The target is the chaperone modulatory protein CbpM from Thalassobaculum. Its binding site is almost entirely helical and combines a leucine-rich hydrophobic surface with acidic and basic side chains.

Target sequence: MLDVAAVVAQVHGLSEERLMVWVEEGLVRPVRQEGVLAFAEVDVARLRLLVTLESDLEVERDTVPMVVDLLDQIHGLRRALRTLGEAVARQPAAVRDDIRATVVALQRTDGSPVDVEDEG

The starting design is a minibinder of 80 residues: SSKRRVKIAEALGILKLASGGSADEALEALSPMLESLSPERVEYVRRKLKKVEGMDPDEAIFAAFEIIEEVREMIEEEED

Helix 1 of the binder lays A11, L15 and A18 against the target's leucines, while its R4 and K7 form salt bridges with target E58 and D56. At the end of this helix, S19 hydrogen-bonds to target H75 and R78. Binder helix 4 sets D58, I61, F62 and F65 along the target segment from E41 to L49.

Each mutant is made from, and compared with, the best design so far, termed the reference. All structures and binding effects are computational estimates that experiments would have to confirm.

## Mutant 1: R4M and E53Q

The variant carrying R4M and E53Q is predicted to bind far more weakly than the starting design. Methionine in helix 1 cannot keep the salt bridge from R4 to target E58, and the loop residue 53 gives up a marginal contact with target R82. Neither new side chain finds a lasting partner. The lost salt bridge is a plausible cause, but the replacements are not tested separately.

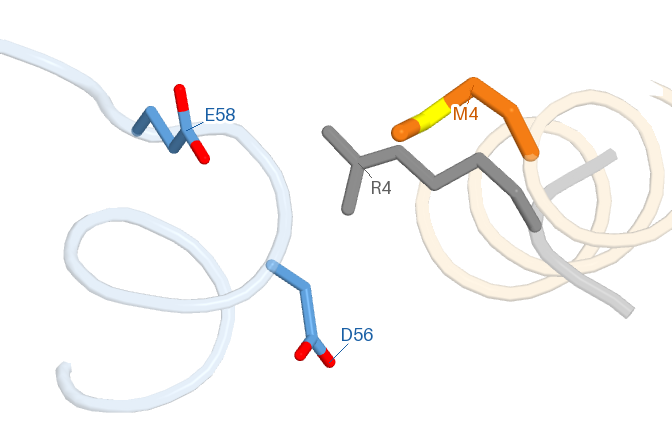
Binder replacement R4M, with the old side chain in gray, the new one in orange, and target D56 and E58 in blue. Each close-up shows one of several predicted models, with close polar atoms joined by dashes; the discussion ignores those that don't recur across predictions.

## Mutant 2: K7I and S19N

Together, K7I and S19N greatly weaken modelled binding to the target. In the reference, K7 pairs with target D56, while S19 rests against target L71 and I74 and hydrogen-bonds to H75 and R78. The mutant cannot be placed reliably on the target, so its contacts are unknown. Either the lost charge or a larger side chain in the serine's place could be responsible.

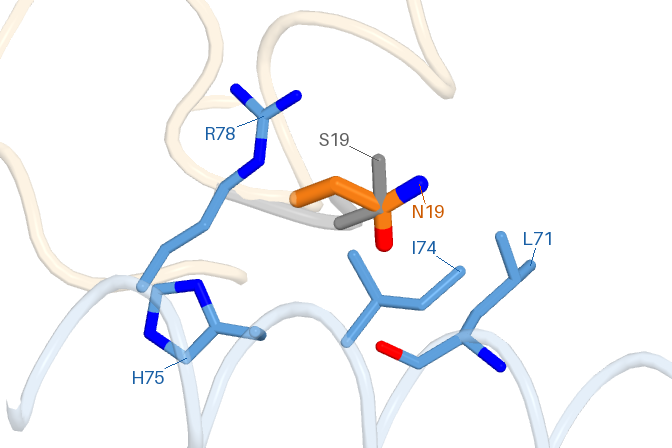
Binder replacement S19N beside target L71, I74, H75 and R78.

## Mutant 3: I14M

Introducing I14M into helix 1 should make binding weaker. The isoleucine only grazes target L49, and methionine makes no persistent contact. A salt bridge appears elsewhere, between binder E69 and target R48. These changes do not readily explain the decline, although the isoleucine may help support the binder's own fold.

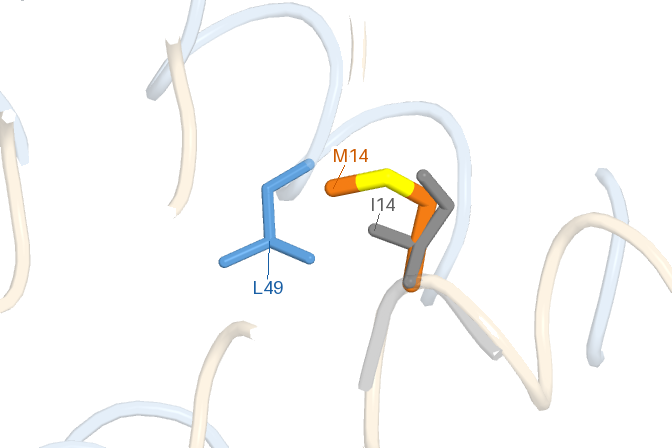
Binder replacement I14M with target L49.

## Mutant 4: I61A

I61A is expected to weaken binding severely. From helix 4, the isoleucine packs against target A45, R46 and L49, whereas alanine scarcely reaches A45. Shortening the side chain probably leaves a gap where hydrophobic surface had been buried.

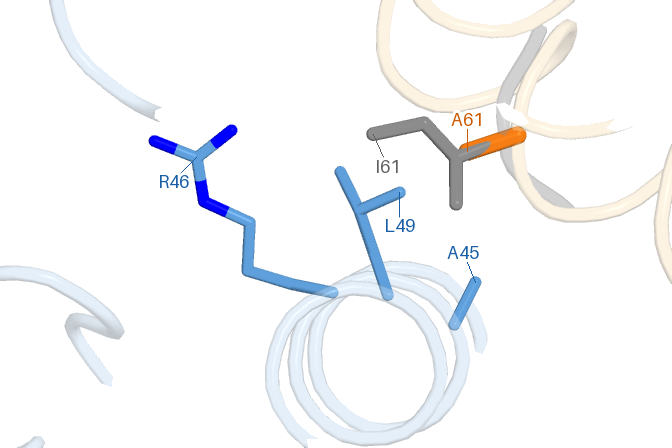
Binder replacement I61A facing target A45, R46 and L49.

## Mutant 5: A11I and F62E

Here A11I and F62E sharply lower predicted binding. In the reference, A11 of helix 1 lies against target L57, and F62 of helix 4 against target E41 and A45. No dependable bound arrangement emerges for the mutant. Isoleucine may crowd a space suited to alanine, and glutamate may be repelled by target E41, but these effects cannot be separated.

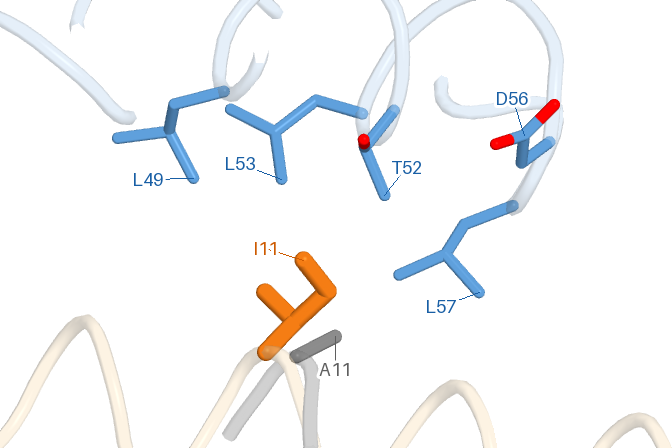
Binder replacement A11I among target L49, T52, L53, D56 and L57.

## Mutant 6: D58E

In computed binding, the D58E variant underperforms the reference. Both acidic side chains contact target V42 from helix 4 and form a salt bridge with target R46, so the local contacts do not explain the loss. Elsewhere, target R48 gains a salt bridge with binder E69 but also comes close to the like charge of binder R72. The longer glutamate may shift how the helix sits.

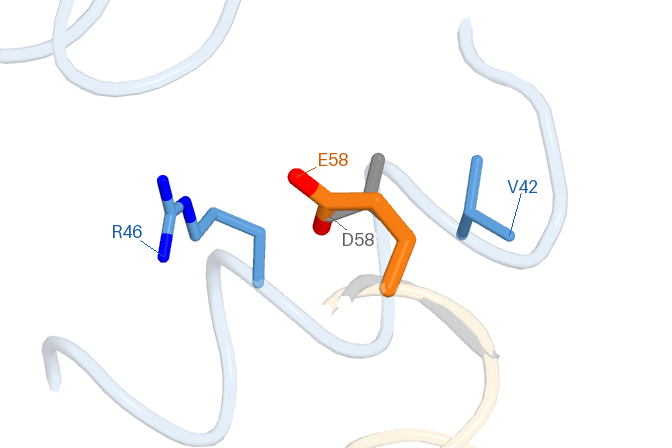
Binder replacement D58E next to target V42 and R46.

## Mutant 7: F62I

F62I strengthens predicted binding to the target. Isoleucine keeps the phenylalanine's contacts with target E41 and A45 and adds V42, suggesting that a compact, branched side chain fits this patch better than a flat ring. The gain comes even though binder I61 loses contact with target R46 and binder E66 approaches the similarly charged target E41. F62I is carried forward in the new reference.

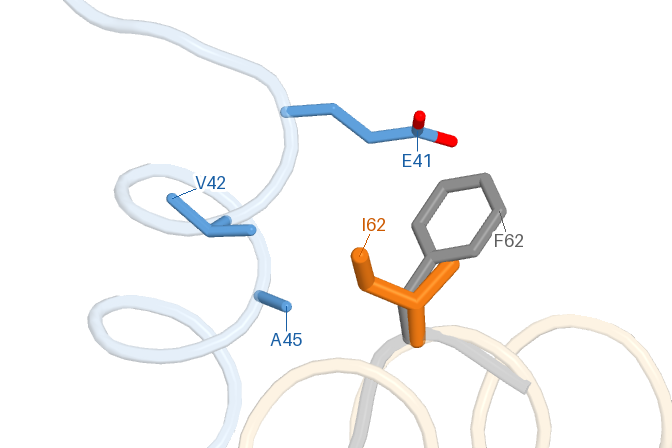
Binder replacement F62I against target E41, V42 and A45.

## Mutant 8: K7L

Adding K7L to the binder should make binding weaker. Leucine still lies against target D56 but cannot form the lysine's salt bridge. Binder R4 gains a hydrogen bond to the backbone of D56, which apparently does not make up for exchanging a charged partner for a branched hydrocarbon.

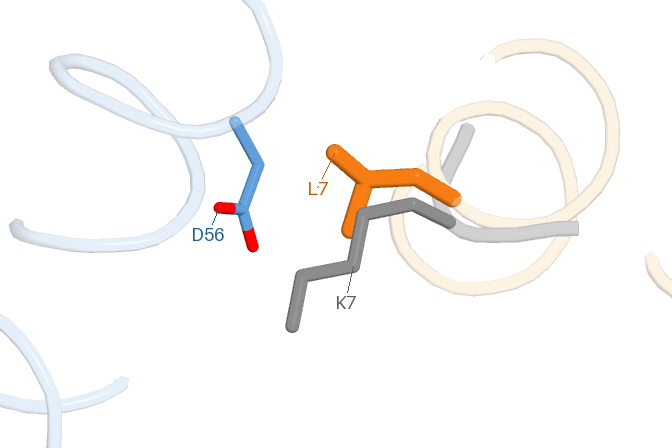
Binder replacement K7L beside target D56.

## Mutant 9: I14M with I62 in place

I14M, now made in the reference that carries F62I, is expected to weaken binding greatly. The faint contact with target L49 again disappears, and this time the backbone of binder G20 gains a hydrogen bond to target R82. The contacts still offer little explanation, but a loss in both backgrounds is consistent with a structural role for I14.

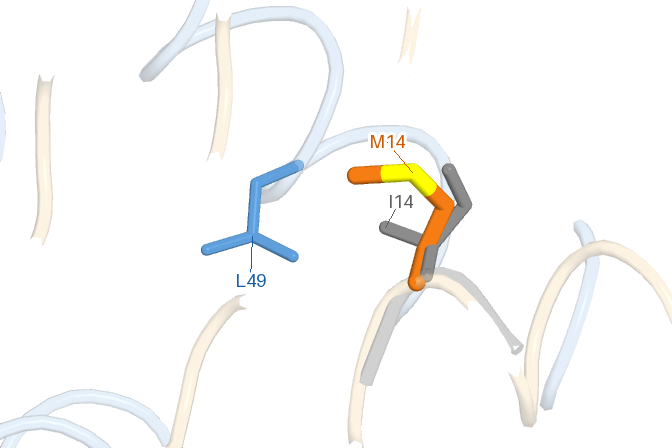
Binder replacement I14M near target L49.

## Mutant 10: P57L

Here P57L keeps computed binding roughly steady. The proline at the start of helix 4 contacts target H75. Leucine also reaches target R46 and D72, and its backbone hydrogen-bonds to H75. However, binder A18 and S19 lose their packing against target L49 and L71, respectively. The gains and losses may cancel, and the reference retains proline.

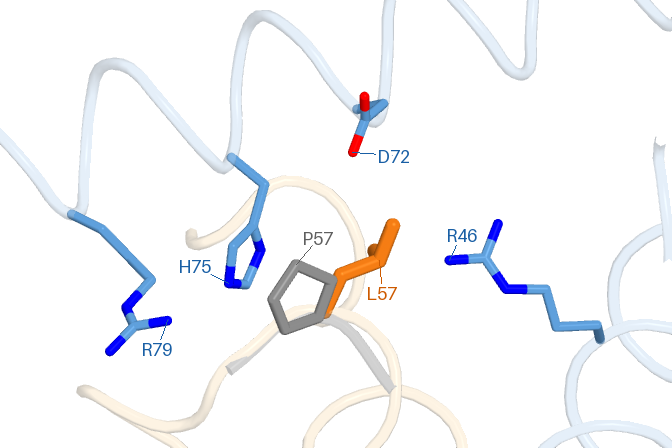
Binder replacement P57L with target R46, D72, H75 and R79.

## Mutant 11: K7Q and A60S

The variant with K7Q and A60S is predicted to outperform the reference in binding. Glutamine exchanges the salt bridge with target D56 for a hydrogen bond, and binder R4 gains a hydrogen bond to that residue's backbone. In helix 4, serine only brushes target H75, as alanine did. The visible changes center on D56, but the R4 bond also appeared with K7L, and neither replacement can be credited alone. Both are carried forward.

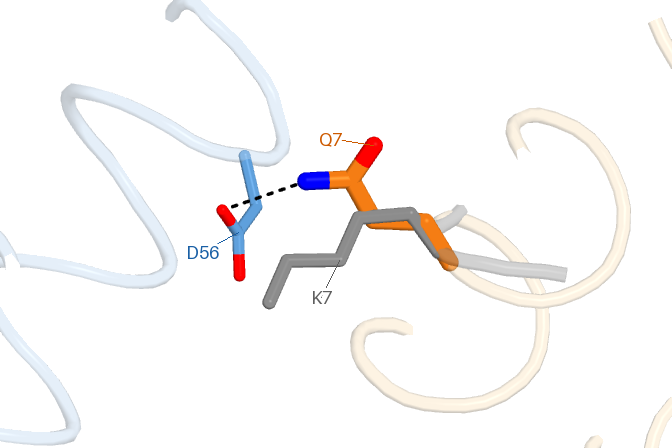
Binder replacement K7Q next to target D56.

## Mutant 12: L15A and F65N

L15A and F65N together weaken modelled binding by a wide margin. L15 nestles among target L53, L57 and L71, whereas alanine retains only a trace of contact with L71. F65 lies against target R48 and L49, whereas asparagine merely skims A45 and R48. Binder L12 now reaches target L57, but binder D58 loses its salt bridge to target R46. Reduced hydrophobic burial is the likely cause, although the share due to each replacement is unknown.

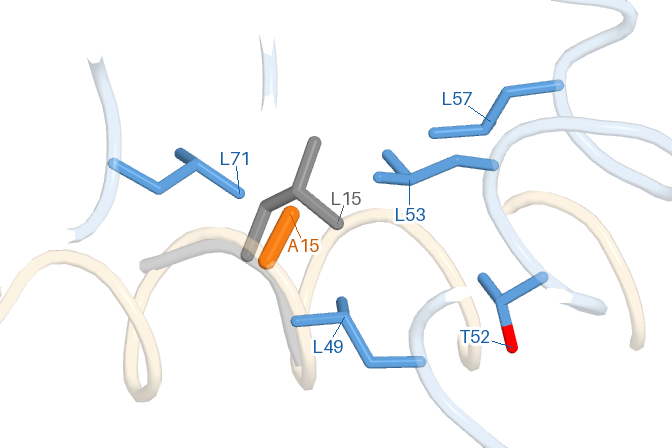
Binder replacement L15A among target L49, T52, L53, L57 and L71.

## Mutant 13: P57Y

Adding P57Y to the binder should make binding tighter. Tyrosine keeps the contact with target H75, extends to L71 and D72, and forms a backbone hydrogen bond to H75. As with P57L, binder A18 and S19 lose their packing against target L49 and L71. Because leucine also made the backbone bond without a net gain, the advantage more likely comes from the aromatic ring and its reach to L71. P57Y joins the reference.

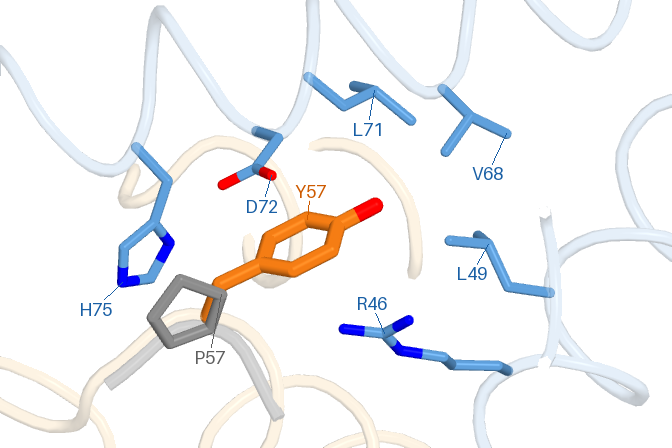
Binder replacement P57Y with target R46, L49, V68, L71, D72 and H75.

## Mutant 14: G21L and F65I

The combination of G21L and F65I is expected to weaken binding drastically. In the reference, the loop residue G21 lightly touches target R78 and R82, and F65 covers target R48 and L49. The mutant's position on the target is too uncertain to assign contacts. Leucine may restrict a loop that relies on glycine's flexibility, and the loss of the ring may also contribute.

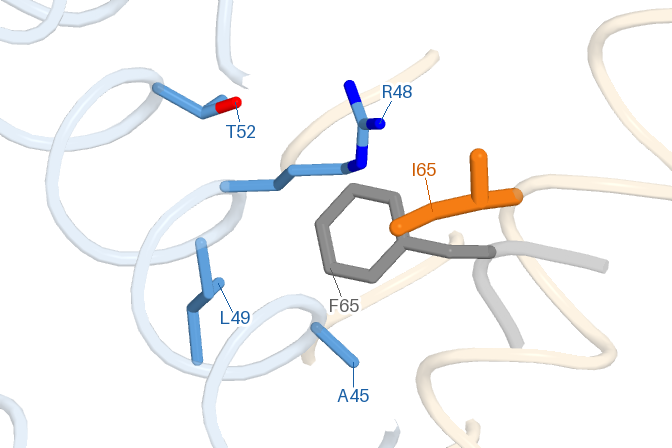
Binder replacement F65I facing target A45, R48, L49 and T52.

## Mutant 15: F65I

Here F65I alone steeply lowers predicted binding. Isoleucine keeps contact with target R48 and gains A45 but loses L49, as asparagine did, which suggests that the ring's reach to this leucine matters. The exchange that helped at position 62 therefore does not transfer to position 65. F65I suffices for a large loss, leaving the effect of G21L unresolved.

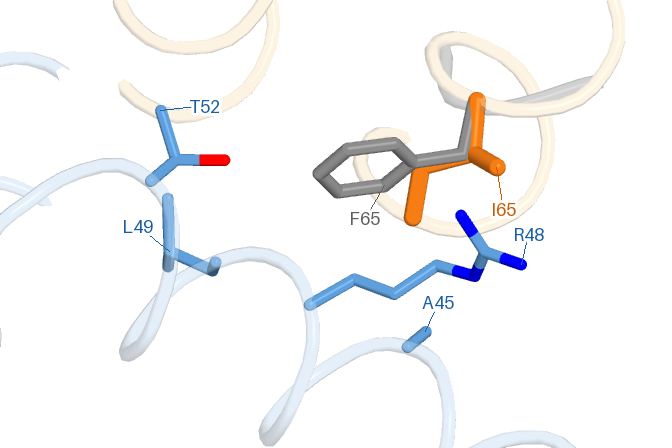
Binder replacement F65I alongside target A45, R48, L49 and T52.

## Mutant 16: Q7M

The computed binding of the Q7M variant roughly parallels that of the reference. Methionine preserves the packing against target D56, but the hydrogen bonds to that residue from binder Q7 and R4 are lost. Elsewhere, binder E53 settles against target R82. Either those bonds contribute little or the new packing compensates for them. The reference keeps glutamine.

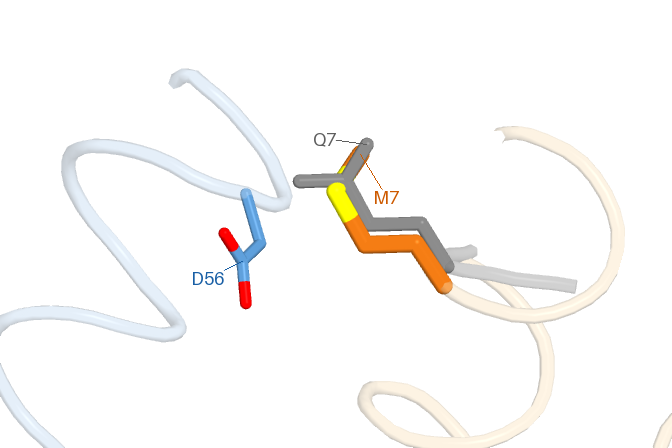
Binder replacement Q7M beside target D56.

## The resulting design

The best design overall is mutant 13, which carries K7Q, P57Y, A60S and F62I. It is predicted to bind far better than the starting design, and its interface is modelled with confidence.

Final sequence: SSKRRVQIAEALGILKLASGGSADEALEALSPMLESLSPERVEYVRRKLKKVEGMDYDESIIAAFEIIEEVREMIEEEED

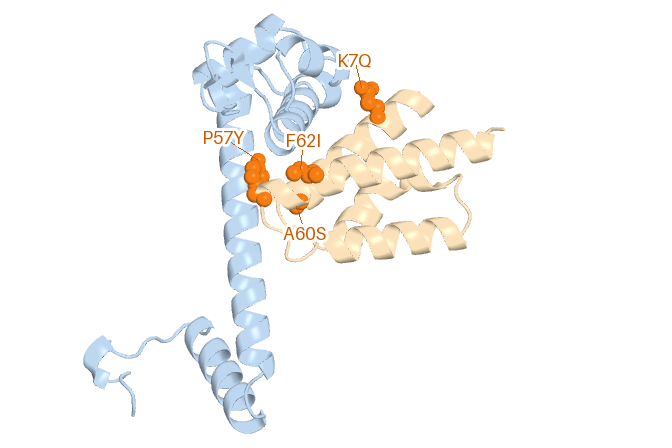
The whole final complex, with the target in pale blue, the binder in pale orange, and side chains that differ from the start as orange spheres.

The predictions favor a binder that covers the target's hydrophobic surface with closely fitted side chains. The clearest evidence lies in binder helix 4: isoleucine at 61 against target A45 and L49, isoleucine at 62 reaching V42, phenylalanine at 65 over R48 and L49, and tyrosine at 57 across L71, D72 and H75. At binder position 58, aspartate is preferred to glutamate as the partner of target R46.

In helix 1, the predictions favor keeping I14 despite its minimal contact. They also support R4 opposite target E58, a small A11 and a bulky L15 against the leucines, and S19 beside target H75 and R78, although this evidence comes only from paired replacements. Binder position 7 need not be charged: glutamine and methionine perform similarly alongside S60, although leucine falls short of lysine in an earlier background. The changes to avoid are those that shorten the main hydrophobic side chains or remove the ring at 65 and, more tentatively, those that crowd the small residues at 11 and 19 or place an acid at 62 beside target E41.